Student: What surface of the target does this binder cover?

Tutor: A largely hydrophobic patch on an ester cyclase from Defluviimonas, formed mainly by a helix and neighbouring loops. All structures and outcomes here are computed, and none is confirmed by experiment.

Student: The target sequence is: MTDTQLTDLVARFETAVNGHDAALATDLFSPGFVDHAPWPGHTPDAAGFTAGLAEMTEAFPDFRVEVLQTVAQGNMVTWRFAVSGSQLGSFMGAPATGKTFNIEAVDILRIEDGRIAEHWGVMDSATMMEQLGL

The starting 73-residue minibinder is: GMTPAEKKMRRIIERFAKILFEGLLIENPGMSEEEAEEIIKRAYERFEEEGLQKLEVFPAAYALYEIVKEFAQ

Backbone model:
């Protein structure tokens, strides 16, 4: 990947997720996209990602991401990013508290024609649970 | 005995179960505390029987919540 392609991918990811925009989020992915780390209860594809984003948006209307660091080799991209939100809705059966979280996550992505073809990822969900008082 | 990681997961999920108990009472105003406690107990027992404590934190918490929803209906 070129530096321009990587910068474009990052901008598209942040715009789609931070805009909470299902159409833009769908456009991040190649037609055969496979998610190896889908949000719990969701399908391992683009539809599952956008459904998970909608679910997170209901719980955390201010949900946002910020890419902090990228590493690329060939068509593989790894990025470290911040994730934040305020629990203004119900989350996994837990009533809204107004508490905030701010954690880090890492994605590993395989890129095909400027789109995400595969995703692996981890997030610091234990810290998120603690910050939210869960 | 349990490893440090297993003890940490247990503490996280037990705390979350208490929050789900409160969530049941809020979402079901006619439900008694005894009814909510029984639902949480049954859900936690099934959670452990299925080995779901071996999952990562969010999948585990989500799985417990899904069992609680099932038993609340």
């Amino acid at each position: 990947m070129t530096d321009t392609q990587l910068t474009d991918l990052v901008a598209r990811f942040e715009t789609a997720v931070n805009g909470h925009d299902a159409a833009l989020a769908t456009d991040l992915f190649s037609p055969g996209f496979v998610d190896h780390a889908p949000w719990p209860g969701h399908t391992p594809d683009a539809a599952g990602f956008t459904a998970g984003l909608a679910e997170m948006t209901e719980a955390f209307p201010d949900f946002r991401v910020e890419v902090l660091q990228t590493v690329a080799q060939g068509n593989m991209v790894t990025w470290r990013f911040a994730v934040s939100g305020s629990q203004l809705g119900s989350f996994m059966g837990a009533p809204a508290t107004g508490k905030t979280f701010n954690i880090e996550a890492v994605d590993i992505l395989r890129i095909e024609d400027g789109r995400i073809a595969e995703h692996w990822g981890v997030m610091d969900s234990a810290t998120m649970m603690e910050q939210l008082g869960l | 005995g349990m490893t440090p990681a297993e003890k940490k997961m247990r503490r996280i999920i037990e705390r979350f179960a208490k929050i789900l108990f409160e969530g049941l009472l809020i979402e079901n105003p006619g439900m008694s505390e005894e009814e909510a406690e029984e639902i949480i107990k049954r859900a936690y027992e099934r959670f452990e029987e299925e080995g779901l404590q071996k999952l990562e934190v969010f999948p585990a918490a989500y799985a417990l919540y899904e069992i609680v929803k099932e038993f609340a209906q």

The first step makes F16L and E27K in binder helix 1. Phe16 rests against target Met92, Met129 and Leu134, while Glu27 grazes target Ser90 and Gly93. Does the variant bind more tightly?

Tutor: No, less tightly, by prediction, so the start remains our working design. No reliable pose emerges, and neither change can be blamed alone.

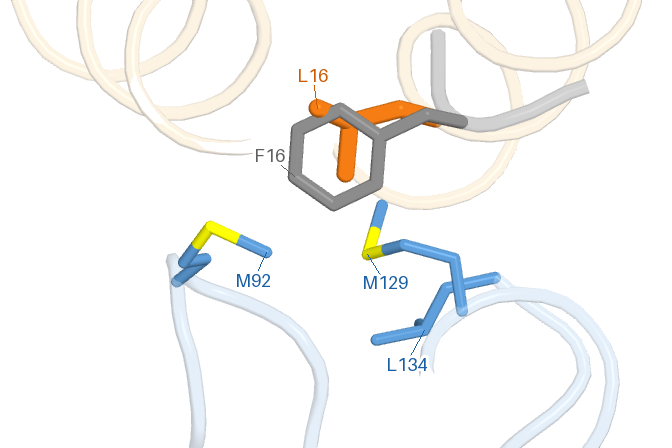
F16L beside target Met92, Met129 and Leu134, with the old side chain gray, the new one orange and target residues blue. Dashes in these pictures mark polar contacts in a single prediction; only those that persist from model to model count as bonds in the text.

Student: Binder Ile12 touches target Ala126 and Met129, and Ala61, in binder helix 3, touches target Met92. With I12W and A61I, would binding stay the same?

Tutor: Yes, roughly, in the prediction, and the pair is left out. Ile61 adds target Met129, but binder positions 12 and 16 lose it, so gains and losses may cancel.

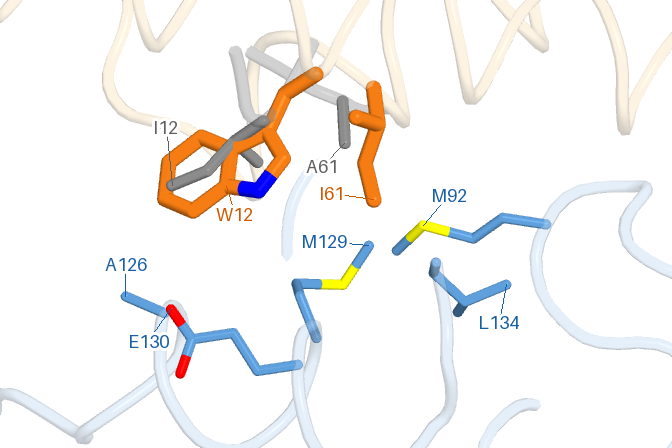
I12W and A61I with target Met92, Ala126 and Met129.

Student: What does E27A alone do to the complex, given that Glu27 only brushes target Ser90 and Gly93?

Tutor: It greatly weakens predicted binding and leaves the binder's placement uncertain. Such faint contacts don't explain the loss.

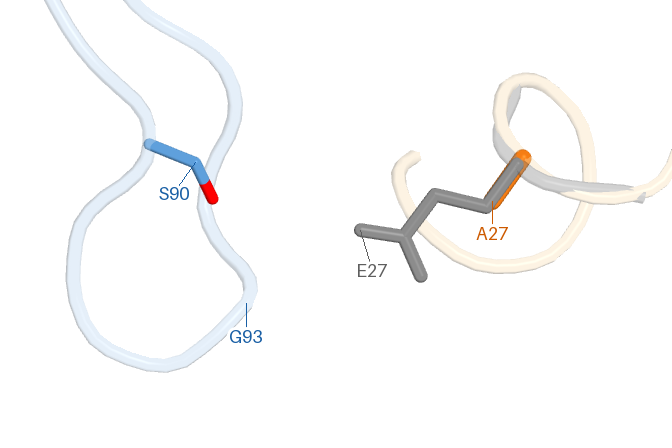
E27A, overlaid on the earlier pose, near target Ser90 and Gly93.

Student: In binder helix 1, Arg15 lies against target Gly133 and Leu134, and Gly23 skims target Gly93 and Pro95. Does R15F with G23E tighten binding?

Tutor: No, it is predicted to be far weaker, with no dependable pose. Glutamate may crowd the target loop, or phenylalanine may replace arginine poorly; this step can't separate them.

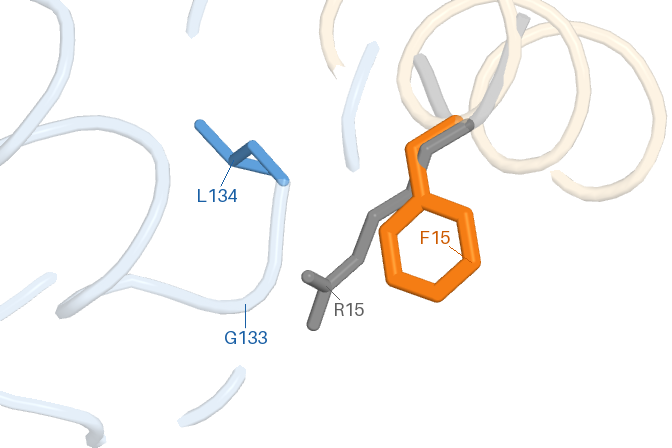
R15F, overlaid on the earlier pose, near target Gly133 and Leu134.

Student: Tyr62, in binder helix 3, meets target Pro40, Gly41 and Met92. If Y62H were the only difference, would binding hold steady?

Tutor: Yes, it is expected to be about the same. Histidine retains only Pro40, suggesting the other contacts are dispensable here. The working design keeps tyrosine.

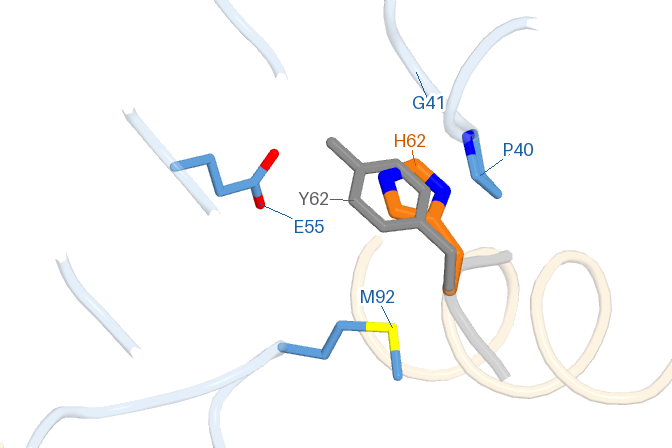
Y62H with target Pro40, Gly41, Glu55 and Met92.

Student: What does F16V do, where the binder's ring sits among target Met92, Met129 and Leu134?

Tutor: It weakens the modelled complex greatly, and no trustworthy pose remains. Valine is probably too short to span those side chains, and its branching suits a helix poorly.

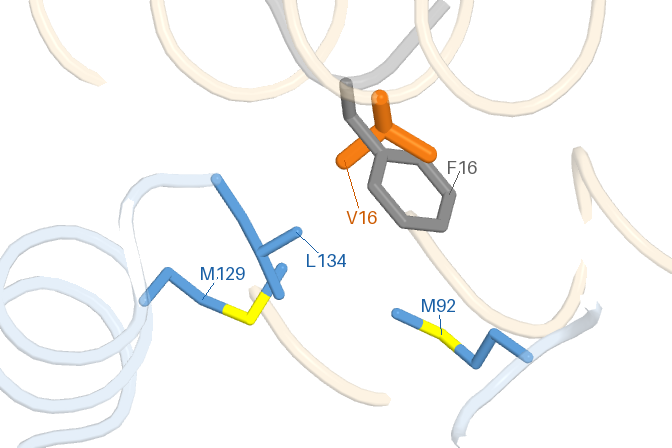
F16V with target Met92, Met129 and Leu134.

Student: Does F16M, replacing the same ring, give tighter binding?

Tutor: No, predicted binding is looser. Methionine holds only target Met92, and binder Phe58 loses target Met123 and Met128. Despite new contacts elsewhere, a flexible chain seems a poor substitute for a broad ring.

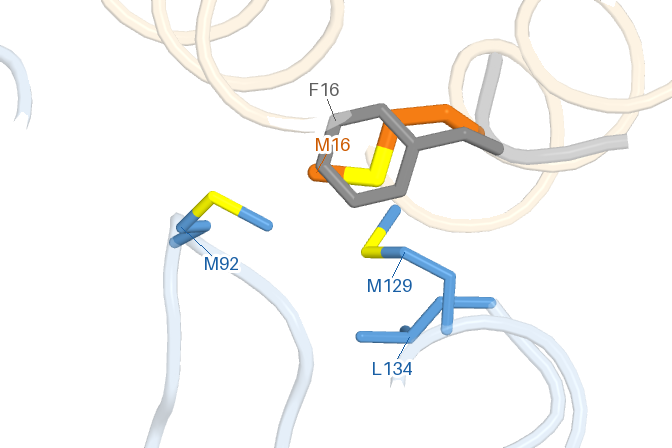
F16M with target Met92, Met129 and Leu134.

Student: Lys8, in binder helix 1, has no stable target contact. Would binding stay the same with K8R?

Tutor: No, it is predicted to increase greatly, and K8R enters the working design. Arg8 lies against target Ala126, hydrogen-bonds to Thr127 and forms a salt bridge with Glu130, which binder Ile12 now touches too. Arginine's longer reach and forked tip probably let it engage both polar partners at once.

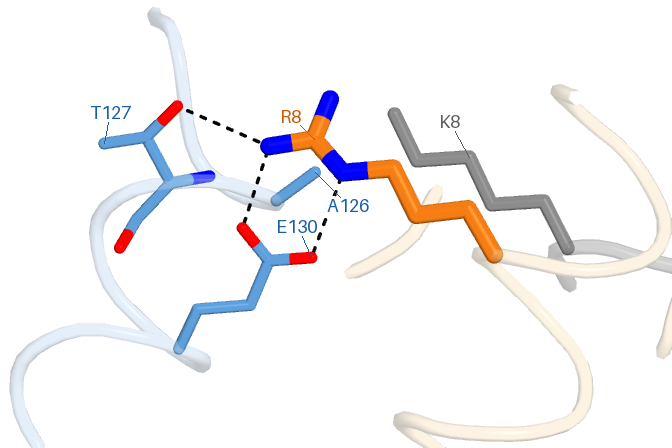
K8R with target Ala126, Thr127 and Glu130.

Student: In binder helix 3, Phe58 contacts target Trp39, Phe91, Met92, Met123, Ser125, Met128 and Met129, and binder Pro59 touches target Pro40. What do F58L and P59N do together?

Tutor: They strengthen the predicted complex, and both are carried forward. Leu58 settles against target Trp39, Pro40, Phe91 and Met92, binder Asn59 keeps the Pro40 contact, and binder Glu56 gains a hydrogen bond to target Ser125. A smaller side chain or a freer backbone may seat the helix better, but neither is isolated.

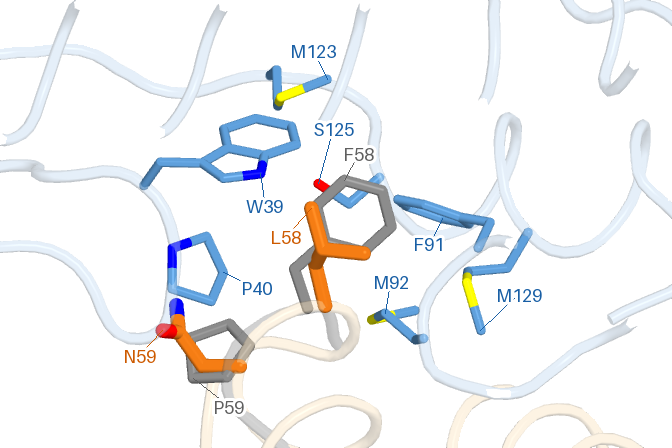
F58L and P59N with target Trp39, Pro40, Phe91, Met92 and Ser125.

Student: Binder Arg8 engages target Ala126, Thr127 and Glu130. Does the R8H variant bind more tightly than the working design?

Tutor: No, less tightly, as computed. Histidine touches Glu130 but forms neither the salt bridge nor the hydrogen bond, probably because it is shorter and mostly uncharged.

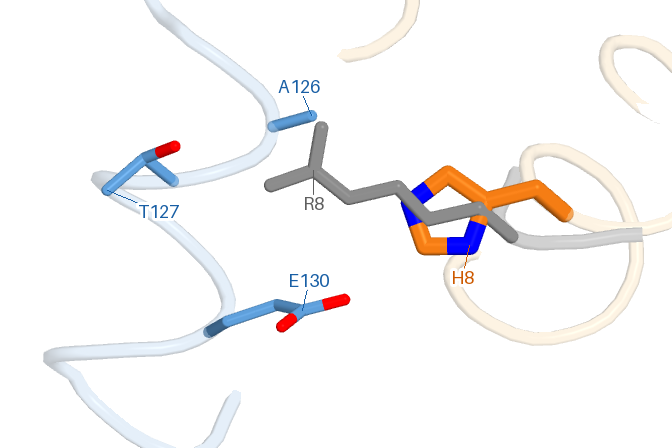
R8H with target Ala126, Thr127 and Glu130.

Student: Lys18 in binder helix 1 and Glu50 in helix 2 make no lasting target contact. Would K18R with E50L leave binding unchanged?

Tutor: Yes, predicted binding hardly moves, presumably because the new side chains don't engage the target either. Neither is kept.

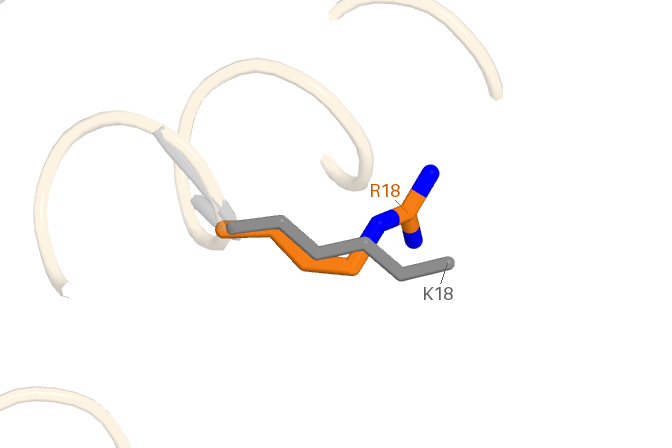
K18R, with no target residue close enough to draw.

Student: Binder Ile12 touches target Ala126, Met129 and Glu130, while binder Leu58 meets target Trp39, Pro40, Phe91 and Met92. What do I12V and L58F do?

Tutor: They weaken the modelled complex. Phe58 touches more of the target, but Val12 scarcely reaches target Met129, and binder Arg8 loses its hydrogen bond and salt bridge. Those losses may outweigh the added packing, and either change could be responsible.

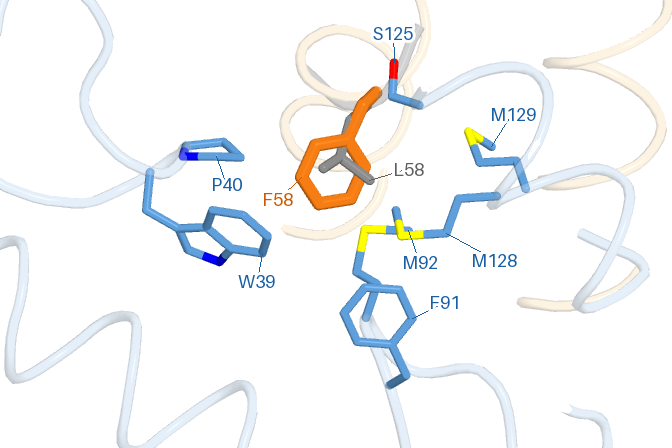
L58F with target Trp39, Phe91, Met92, Met128 and Met129.

Student: R8K with L58F replaces that same leucine and the arginine bonded to target Thr127 and Glu130. Is binding tighter?

Tutor: No, it is expected to be far weaker. Lys8 only grazes target Ala126 and Glu130, and binder Arg15 loses a hydrogen bond to the backbone of target Gly133. Phe58 keeps leucine's partners and adds target Ser125. Alongside K8R, this suggests positive charge alone is insufficient, though L58F may contribute.

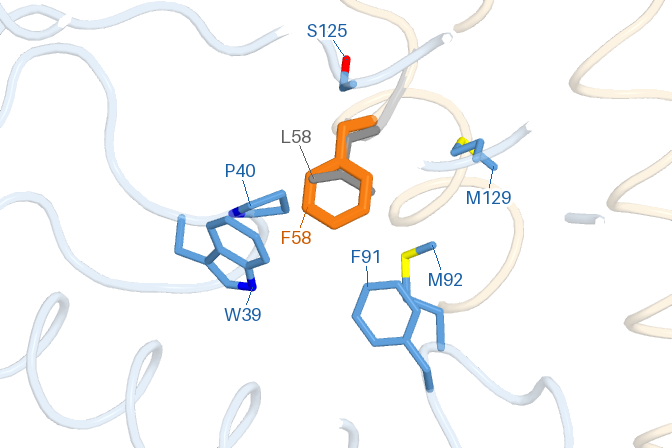
L58F with target Trp39, Pro40, Phe91, Met92 and Ser125.

Student: Ile19, in binder helix 1, leans on target Ala94 and Leu134. With only I19A, would binding stay the same?

Tutor: No, predicted binding increases, and I19A joins the working design. Alanine keeps only target Ala94, which binder Phe16 now reaches too, while binder Ala61 eases off target Met92. Less bulk may let the target loop settle against the ring.

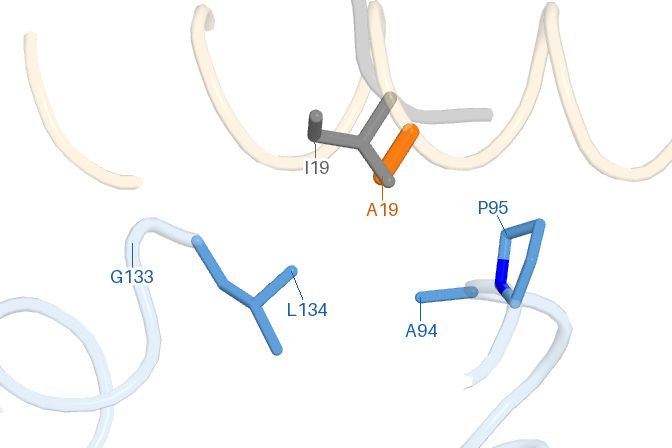
I19A with target Ala94, Pro95, Gly133 and Leu134.

Student: Binder Ala61 now just skims target Met92 and Met129. What does A61V do to the complex?

Tutor: Nothing notable to its computed strength, so alanine stays. Valine presses on target Met129, but binder Phe16 loses target Leu134, perhaps an even trade.

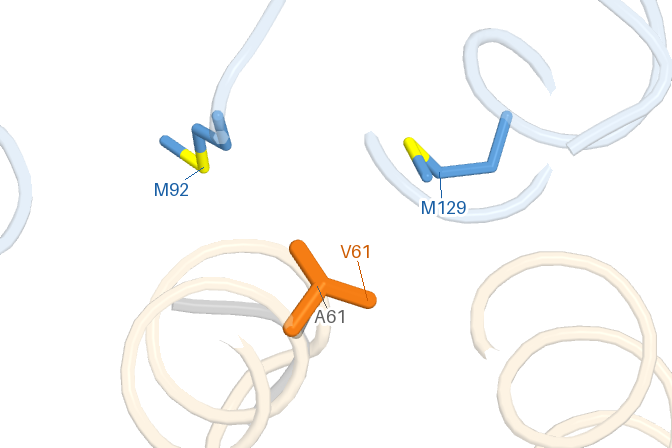
A61V with target Met92 and Met129.

Student: Binder Phe16 contacts target Met92, Ala94, Met129 and Leu134. Does the F16I variant bind more tightly?

Tutor: No, less tightly, by prediction. Isoleucine keeps only Met129, although binder Ile12 picks up target Leu134. A compact, branched side chain apparently cannot cover what the ring does.

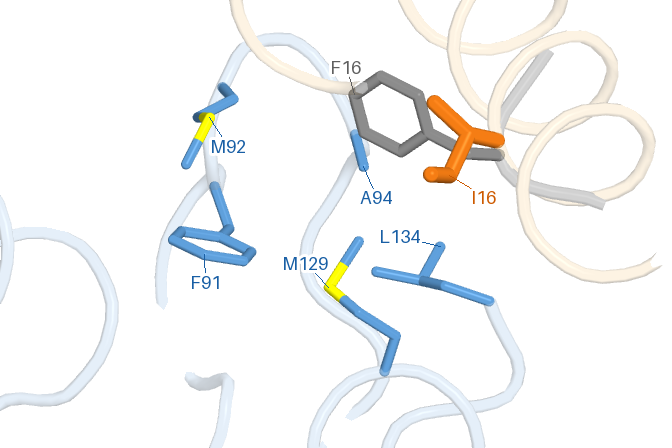
F16I with target Met92, Ala94, Met129 and Leu134.

Student: Which design is best overall?

Tutor: The one carrying K8R, I19A, F58L and P59N. It is predicted to bind far better than the start, with a confidently modelled interface.

Its sequence is: GMTPAEKRMRRIIERFAKALFEGLLIENPGMSEEEAEEIIKRAYERFEEEGLQKLEVLNAAYALYEIVKEFAQ

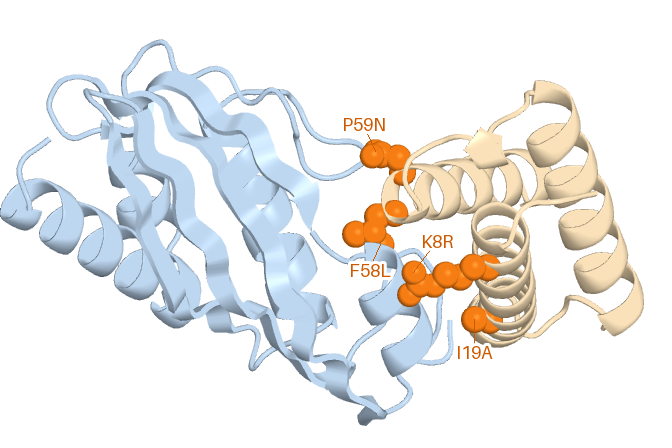
The final complex, with the target pale blue, the binder pale orange and the changed side chains as orange spheres.

Student: So what does this target want from a binder?

Tutor: The predictions favor a hydrophobic centre with polar bonds at its edge. On binder helix 1, that means an aromatic Phe16 over target Met92, Ala94, Met129 and Leu134, a small Ala19 beside it, and Arg8 reaching target Thr127 and Glu130. Binder Ile12 adds hydrophobic cover on the target helix.

On helix 3, they favor Leu58 with Asn59, as a pair, near target Trp39 and Pro40, while positions 61 and 62 appear more tolerant. Binder Val57 and Tyr65 also line the interface but are untested.

They argue against smaller aliphatic residues or methionine at 16, lysine or histidine at 8, alanine at 27, and the pairs R15F with G23E and I12V with L58F. Extra bulk is no sure gain, since a side chain that touches more of the target may cost its neighbours their contacts.